Client: My target is a LysR family transcriptional regulator from Sphingobium fluviale, possibly just one domain of it. What is the site like?

Consultant: It combines helices rich in leucine and phenylalanine with a loop near the N-terminus and the chain's C-terminal tail. Every structure and binding outcome here comes from prediction, and none from measurement.

Client: The target sequence is: MINAGRKRISRVNVRTFDIGKFDLNLLRALHMLLRERNVTRAANELHVTQQAMSGSLKRLRQHFDDPLFIRVGQHLEPTPMVLIFIES

The starting binder, a nanobody, is: EVQLVESGGGLVQPGGSLRLSCAASDYSFSDYIMGWYRQAPGKGREFVAAILLPRVTSYADSVKGRFTISRDNSKNTVYLQMNSLRAEDTAVYYCAADPVSRPGLNYWGQGTQVTVSS

Predicted structure:
Amino acid sequence: MINAGRKRISRVNVRTFDIGKFDLNLLRALHMLLRERNVTRAANELHVTQQAMSGSLKRLRQHFDDPLFIRVGQHLEPTPMVLIFIES
Amino acid sequence: EVQLVESGGGLVQPGGSLRLSCAASDYSFSDYIMGWYRQAPGKGREFVAAILLPRVTSYADSVKGRFTISRDNSKNTVYLQMNSLRAEDTAVYYCAADPVSRPGLNYWGQGTQVTVSS
């Protein structure tokens, strides 16, 4: 029987991120940025201004201490931290 | 339209544990913020926990460190693991689905009773 507990750090080192109580609008922004890979399109999908979406991304970056997305040409590419968010 | 069915409630002693489940009937499950709310008799409905991505969650202060929300997108199911239960956790627990693209439009289950009593 393989016991995952014998690998002393893998389960205890799984990062889980608490984005804060009742800050669902940041969760909506994160989801839409991940789906659209573009600030203007994400803002349009949530019916907010581009300035509001950029502000949400800035708050997400401060919370996670990570860029989360970097600009590559006309698109956003997720950083490795964002890929961790979707791991089961 | 989303149909949500909660299960796993029951009677448990203080300090005990329960695991709630909420099965969703919607193909678009990954596009919802899934959450748990609760309502004690004579009180308003209060937020307990929410999850967007497997590792991105939010908790009410009263449950942090005791409750864990998780989701399994392959089963369209969200879970609430409740540990170190207290009498004040007694309530009807509701699953909620909040479509990311349509803020303020929540779908609710019928609820499952959790009773913490000796």

I number sequentially along each chain, without an antibody scheme, and all substitutions are in the binder. What does S28D do?

Consultant: The calculation is essentially indifferent, so the start remains the reference, meaning the best design so far, on which each mutant is built and judged. Neither serine nor aspartate at this CDR1 position keeps a lasting contact. Binder R55 loses its salt bridge to target E87, at no evident cost.

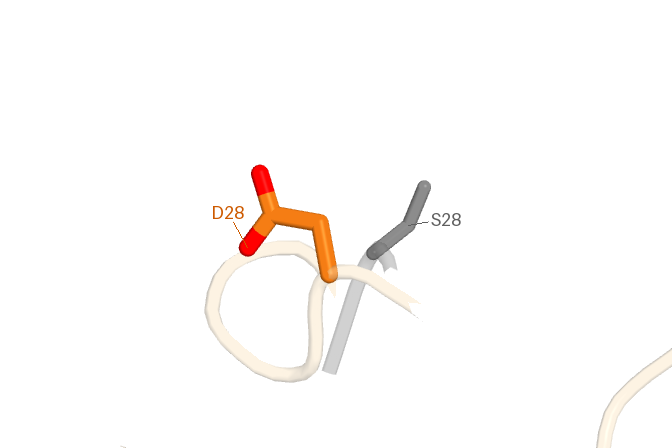
S28D, with the old side chain gray and the new one orange; target residues, blue in close-ups, are too distant to appear here. The close-ups each come from a single predicted structure, whose polar contacts are dashed; the text follows the consensus of the predictions, so the two can differ.

Client: What about L52F+R55S+S58K+P103I?

Consultant: This mutant is disfavored by the calculation, and has no reliable pose. In the reference's CDR2, L52 rests on target L27 and H31, R55 lies against target R15, I84, F85 and E87, and S58 hydrogen-bonds to the backbone of target G20. P103 in CDR3 meets target R28. With so much disturbed together, no single substitution can be blamed.

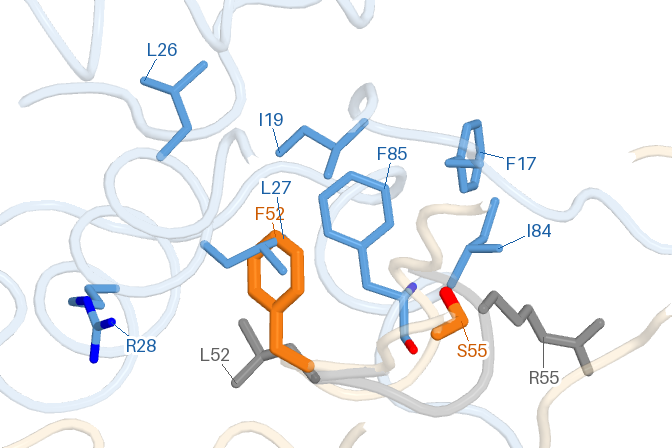
R55S and L52F, with target F17, L27, I84 and F85.

Client: And T57R?

Consultant: It is predicted to stabilize the complex and becomes the reference. This CDR2 position keeps its backbone hydrogen bonds to target F17 and I19, while the longer arginine also packs against target T16. Binder R55 gains T16 too, though it leaves target R15. The added packing along the loop may explain the gain.

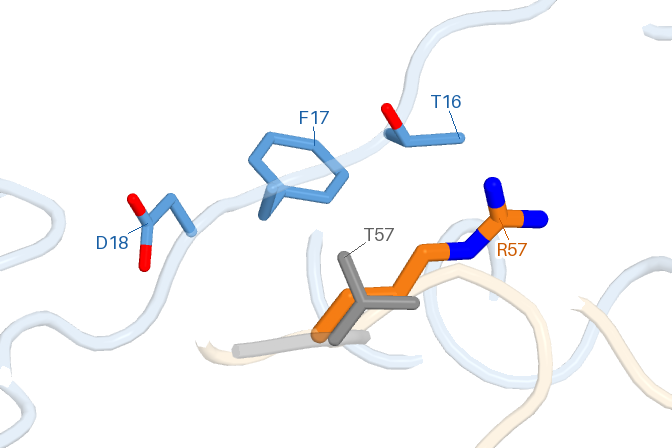
T57R beside target T16, F17 and D18.

Client: How does R57Y compare?

Consultant: The calculation disfavors it, so arginine stays. Tyrosine lies against target F17 and D18, but gives up T16 and the backbone hydrogen bond to F17. The ring's new packing apparently does not repay the disturbed pairing of the backbones.

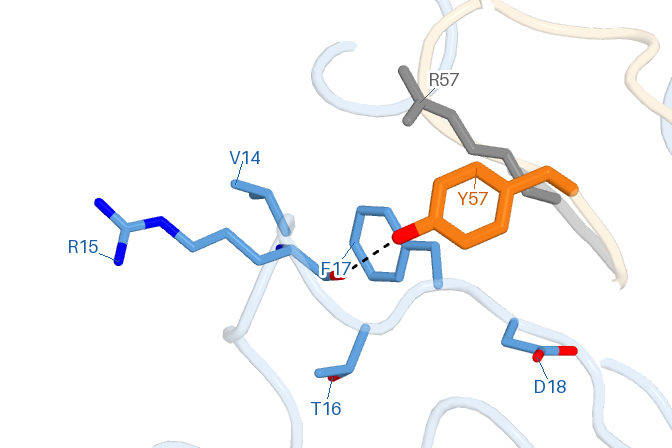
R57Y along target residues V14 to D18.

Client: What happens with V56L+R57T?

Consultant: The pair is predicted to destabilize the complex. In CDR2, leucine keeps valine's contacts with target I19, L27 and F85 and adds L30, although binder L53 loses that same residue. Threonine gives up target T16. Undoing T57R could account for the decline, so leucine itself need not be at fault.

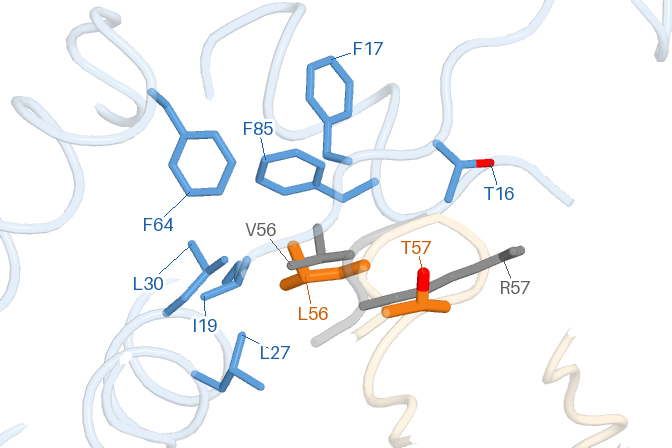
V56L+R57T, with target T16, I19, L27, L30 and F85.

Client: And V56G?

Consultant: Strongly disfavored by the calculation. Valine sits among target I19, L27 and F85, and glycine has no side chain to fill that hydrophobic space. No dependable pose emerges, so an empty pocket and a looser CDR2 are only likely explanations.

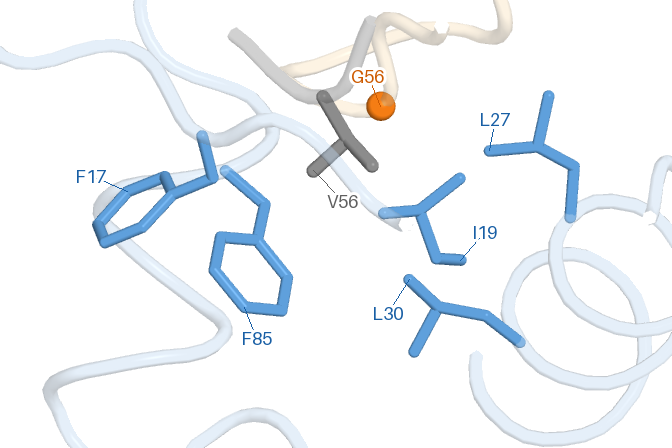
V56G, with target I19, L27 and F85.

Client: What does R55E+V56W give?

Consultant: It is predicted to destabilize the complex greatly, leaving the binder's placement uncertain. The reference's R55 forms a salt bridge with target E87, which glutamate would be expected to repel. Tryptophan may also be too bulky for valine's pocket. Either or both could be responsible.

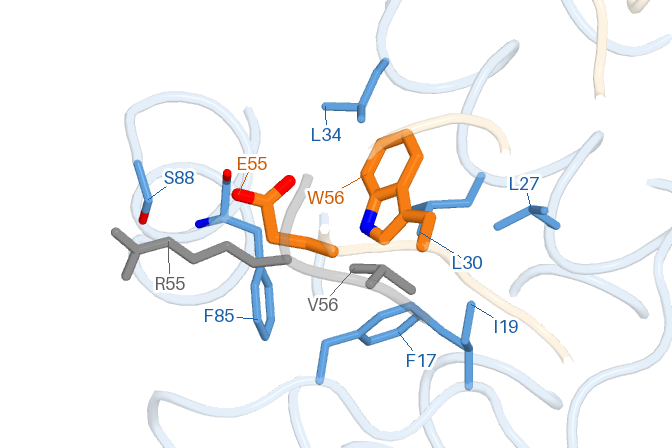
R55E+V56W, with target F17, I19, L27 and F85.

Client: How about R55W+P99Q?

Consultant: The calculation heavily disfavors it and settles on no clear pose. Binder R55 links two target segments through backbone hydrogen bonds to F17 and F85, whereas P99 in CDR3 only grazes target R28. That makes the bulky ring at 55 the likelier cause, though it is not isolated.

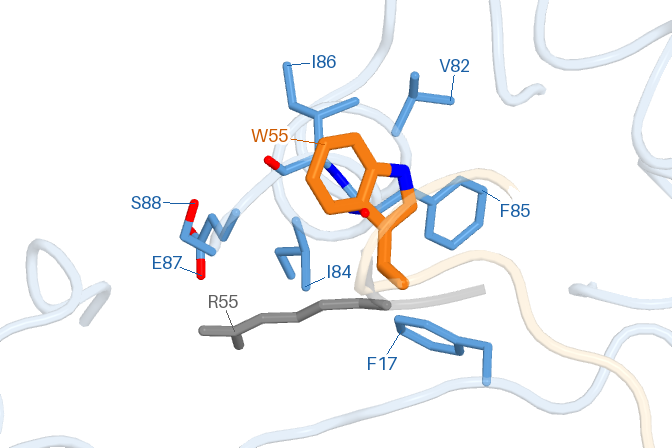
R55W, with target F17, I84, F85 and E87.

Client: What is the result for V56H?

Consultant: Histidine is predicted to destabilize the complex severely. Its contacts cannot be assigned with confidence, but a polar ring replacing valine among target I19, L27 and F85 would probably be buried without good hydrogen-bond partners.

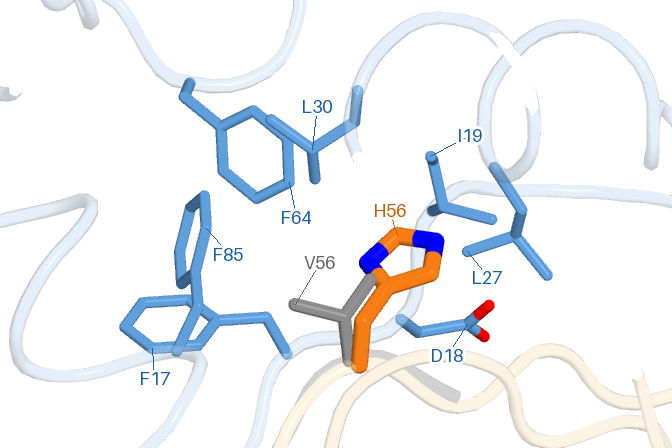
V56H, with target I19, L27, F64 and F85.

Client: And L53W+R57T+S58N+D98E?

Consultant: It comes out about level in the calculation, and the reference stands. In CDR2, W53 keeps leucine's contacts with target L30, F85 and I86, adding packing and a hydrogen bond to H31. E98 in CDR3 preserves the salt bridge to target R28. However, the pose shifts: T57 loses the backbone pairing, and N58 trades a hydrogen bond to target G20 for packing on I19. Gains on the helix may offset losses along the loop.

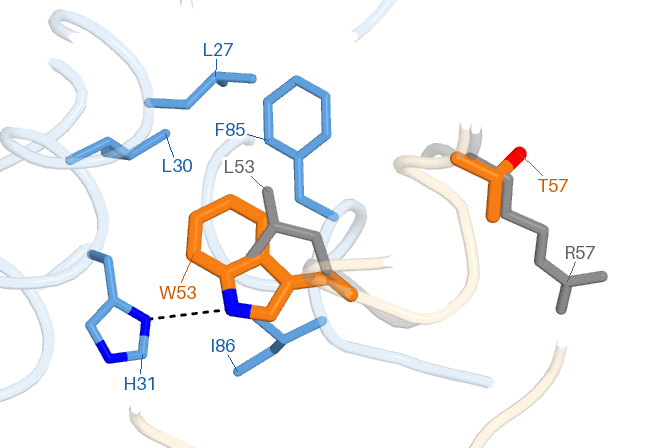
L53W and R57T, with target L30, H31, F85 and I86.

Client: What about I33Y+P54T?

Consultant: This pair is sharply disfavored by the calculation, with no trustworthy pose. I33 in CDR1 fits against target L24, L27 and R28, and P54 in CDR2 against target I86 and E87. Tyrosine may crowd the helix, and removing proline may relax a useful turn, but the effects cannot be separated.

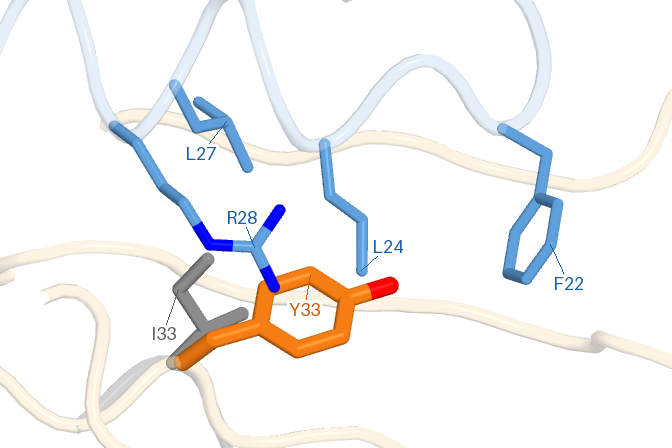
I33Y, with target F22, L24, L27 and R28.

Client: How does L53K fare?

Consultant: It is predicted to destabilize the complex by a wide margin. Leucine occupies a hydrophobic patch formed by target L30, F85 and I86. The mutant cannot be placed reliably, but burying lysine's charge there would plausibly be costly.

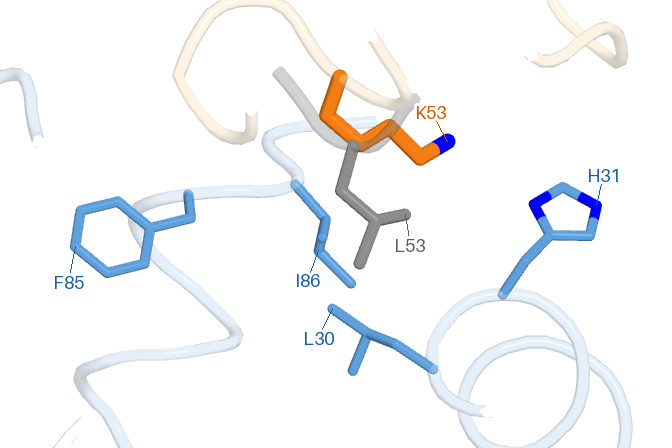
L53K, with target L30, H31, F85 and I86.

Client: And R55P?

Consultant: The calculation strongly disfavors proline, and finds no convincing arrangement. Arginine's packing and its salt bridge to target E87 would go. Proline also lacks a backbone NH, which probably disrupts the hydrogen bonding that ties this position to target F17 and F85.

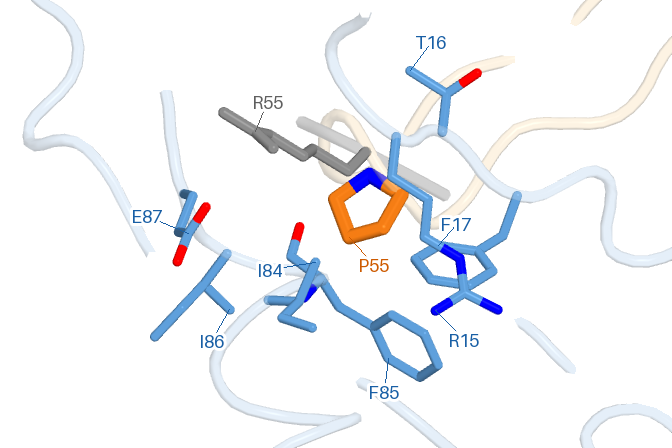
R55P, with target F17, I84, F85 and E87.

Client: What comes of S30T+L52I+R55H+P103E?

Consultant: Together they are predicted to destabilize the complex greatly, and the new contacts are unresolved. In the reference, the backbone of S30 in CDR1 and the side chain of L52 meet target H31, while P103 touches target R28. Histidine lacks arginine's reach and dependable charge, which fits the other losses at 55, but any of these substitutions may contribute.

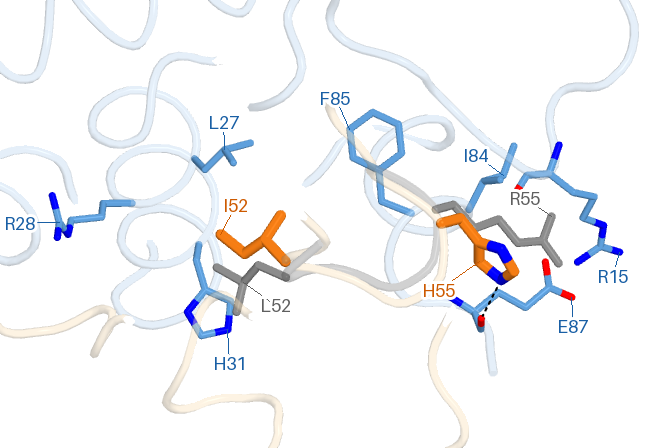
R55H and L52I, with target L27, H31, F85 and E87.

Client: And L52F+R57G?

Consultant: That mutant is disfavored by the calculation, and its pose is uncertain. Phenylalanine may fit poorly where leucine meets target H31. Glycine removes the side chain that reaches target T16 and could loosen the paired backbone. Their shares are unknown.

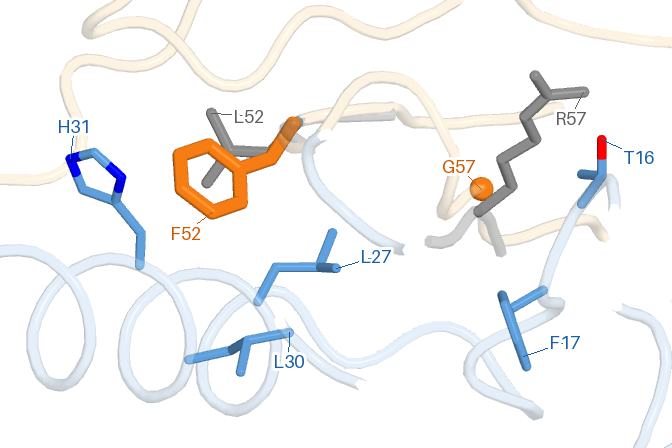
L52F+R57G, with target T16, F17, L27 and H31.

Client: What about L53W+V56L+R57T+D98Y?

Consultant: It is strongly favored by the calculation, and all four substitutions enter the reference. W53 keeps target L30, F85 and I86 and spreads onto H31, L34 and V82. L56 now sits against target F17, F64 and F85. T57 retains the backbone pairing, and Y98 exchanges the salt bridge to target R28 for packing on L24.

Since V56L+R57T alone is disfavored, adding L53W+D98Y makes the difference, probably by covering more hydrophobic surface. Neither can take the credit separately.

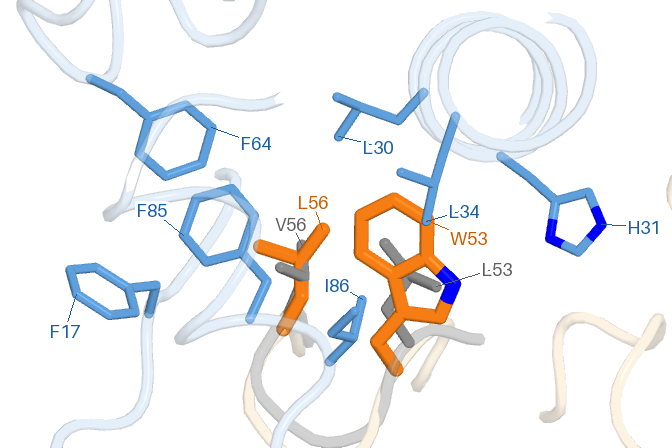
L53W and V56L, with target F17, L30, H31, L34, F64 and F85.

Client: From there, what does S28T+L56V+Y98D+P99H do?

Consultant: It is predicted to destabilize the complex substantially, so it is dropped. V56 keeps target F85 but loses F17 and F64. D98 regains the salt bridge to target R28 at the expense of L24, H99 loses proline's backbone hydrogen bond to that arginine, and binder T28 has no steady partner. Reduced hydrophobic packing is a reasonable, though unisolated, explanation.

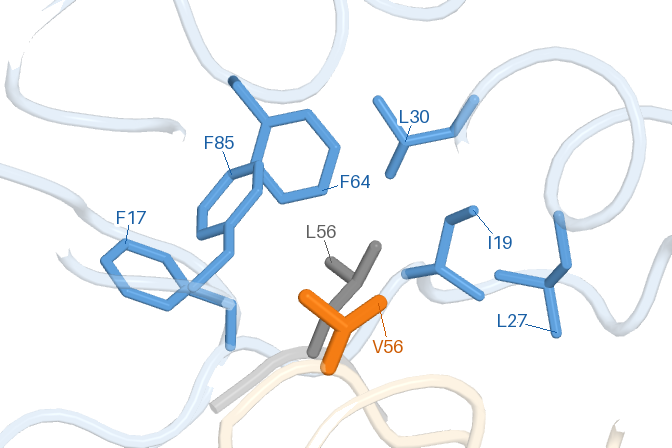
L56V, with target F17, F64 and F85.

Client: And P99H+G104N?

Consultant: The calculation favors this CDR3 pair, which joins the reference. Here H99 keeps the backbone hydrogen bond to target R28, while N104 loses glycine's faint contact with it. Other contacts disappear as well, including binder D31's hydrogen bond to target H31, so the contacts do not explain the gain.

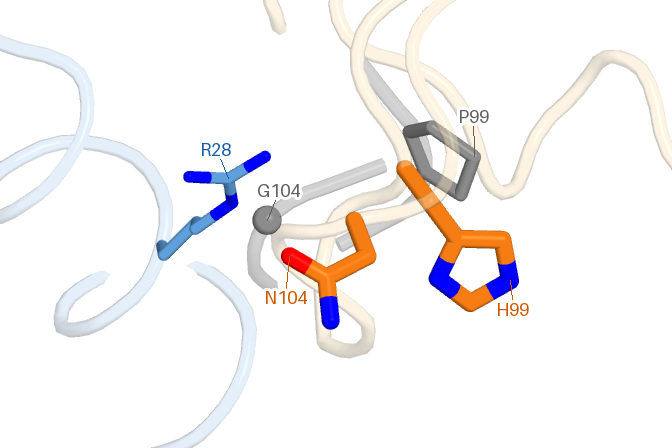
P99H+G104N, with target R28.

Client: What does A50G do?

Consultant: It is predicted to stabilize the complex and is carried forward. Alanine at this CDR2 position packs against target F22. Glycine only brushes that ring, which now also meets binder I33. Removing the methyl group may let F22 settle more comfortably against the binder.

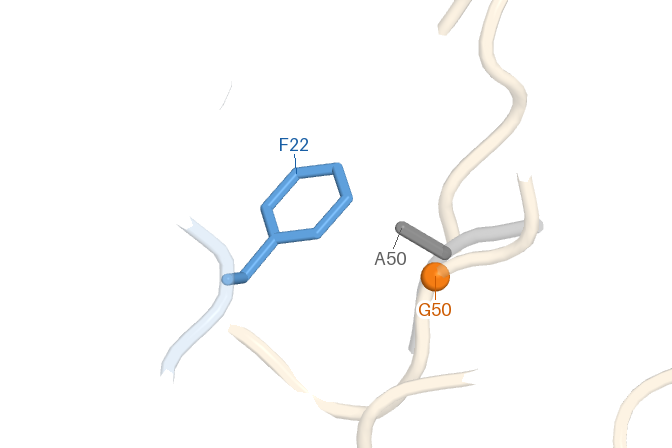
A50G beside target F22.

Client: Which design is best overall?

Consultant: The one carrying A50G+L53W+V56L+D98Y+P99H+G104N, with position 57 back at its original threonine. The calculation favors it greatly over the start, and its predicted interface is confident.

Its sequence is: EVQLVESGGGLVQPGGSLRLSCAASDYSFSDYIMGWYRQAPGKGREFVAGILWPRLTSYADSVKGRFTISRDNSKNTVYLQMNSLRAEDTAVYYCAAYHVSRPNLNYWGQGTQVTVSS

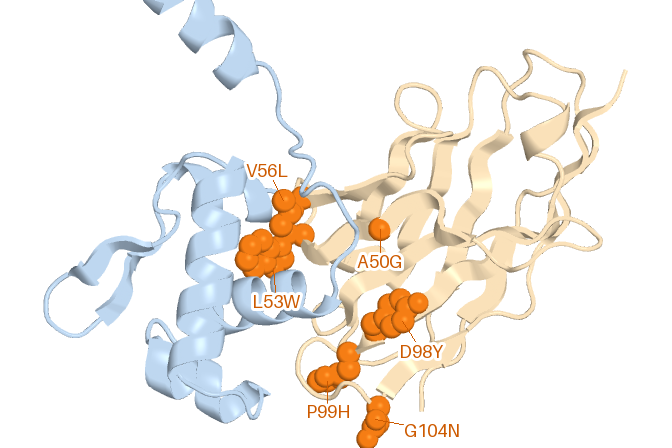
The whole final complex, with the target pale blue, the binder pale orange and side chains that differ from the start as orange spheres.

Client: So what does this target want from a binder?

Consultant: The predictions favor an interface carried by CDR2, with the backbone at 55 and 57 hydrogen-bonded to target F17, I19 and F85. They favor keeping arginine at 55, since every mutant replacing it fares worse. Threonine or arginine can support the pairing at 57, with arginine ahead in the starting background.

Around that backbone they favor fitted hydrophobic side chains, especially in combination: tryptophan at 53 against target L30, H31 and L34, leucine at 56 among the target's phenylalanines, and tyrosine at 98 against target F22 and L24. Binder I33, L52 and P54 supply further packing, and glycine at 50 seems to leave room for target F22.

They argue against lysine at 53, proline at 55, glycine or histidine at 56, and tyrosine at 57. More generally, they suggest avoiding buried polar groups, emptied hydrophobic pockets and anything that disturbs the backbone pairing.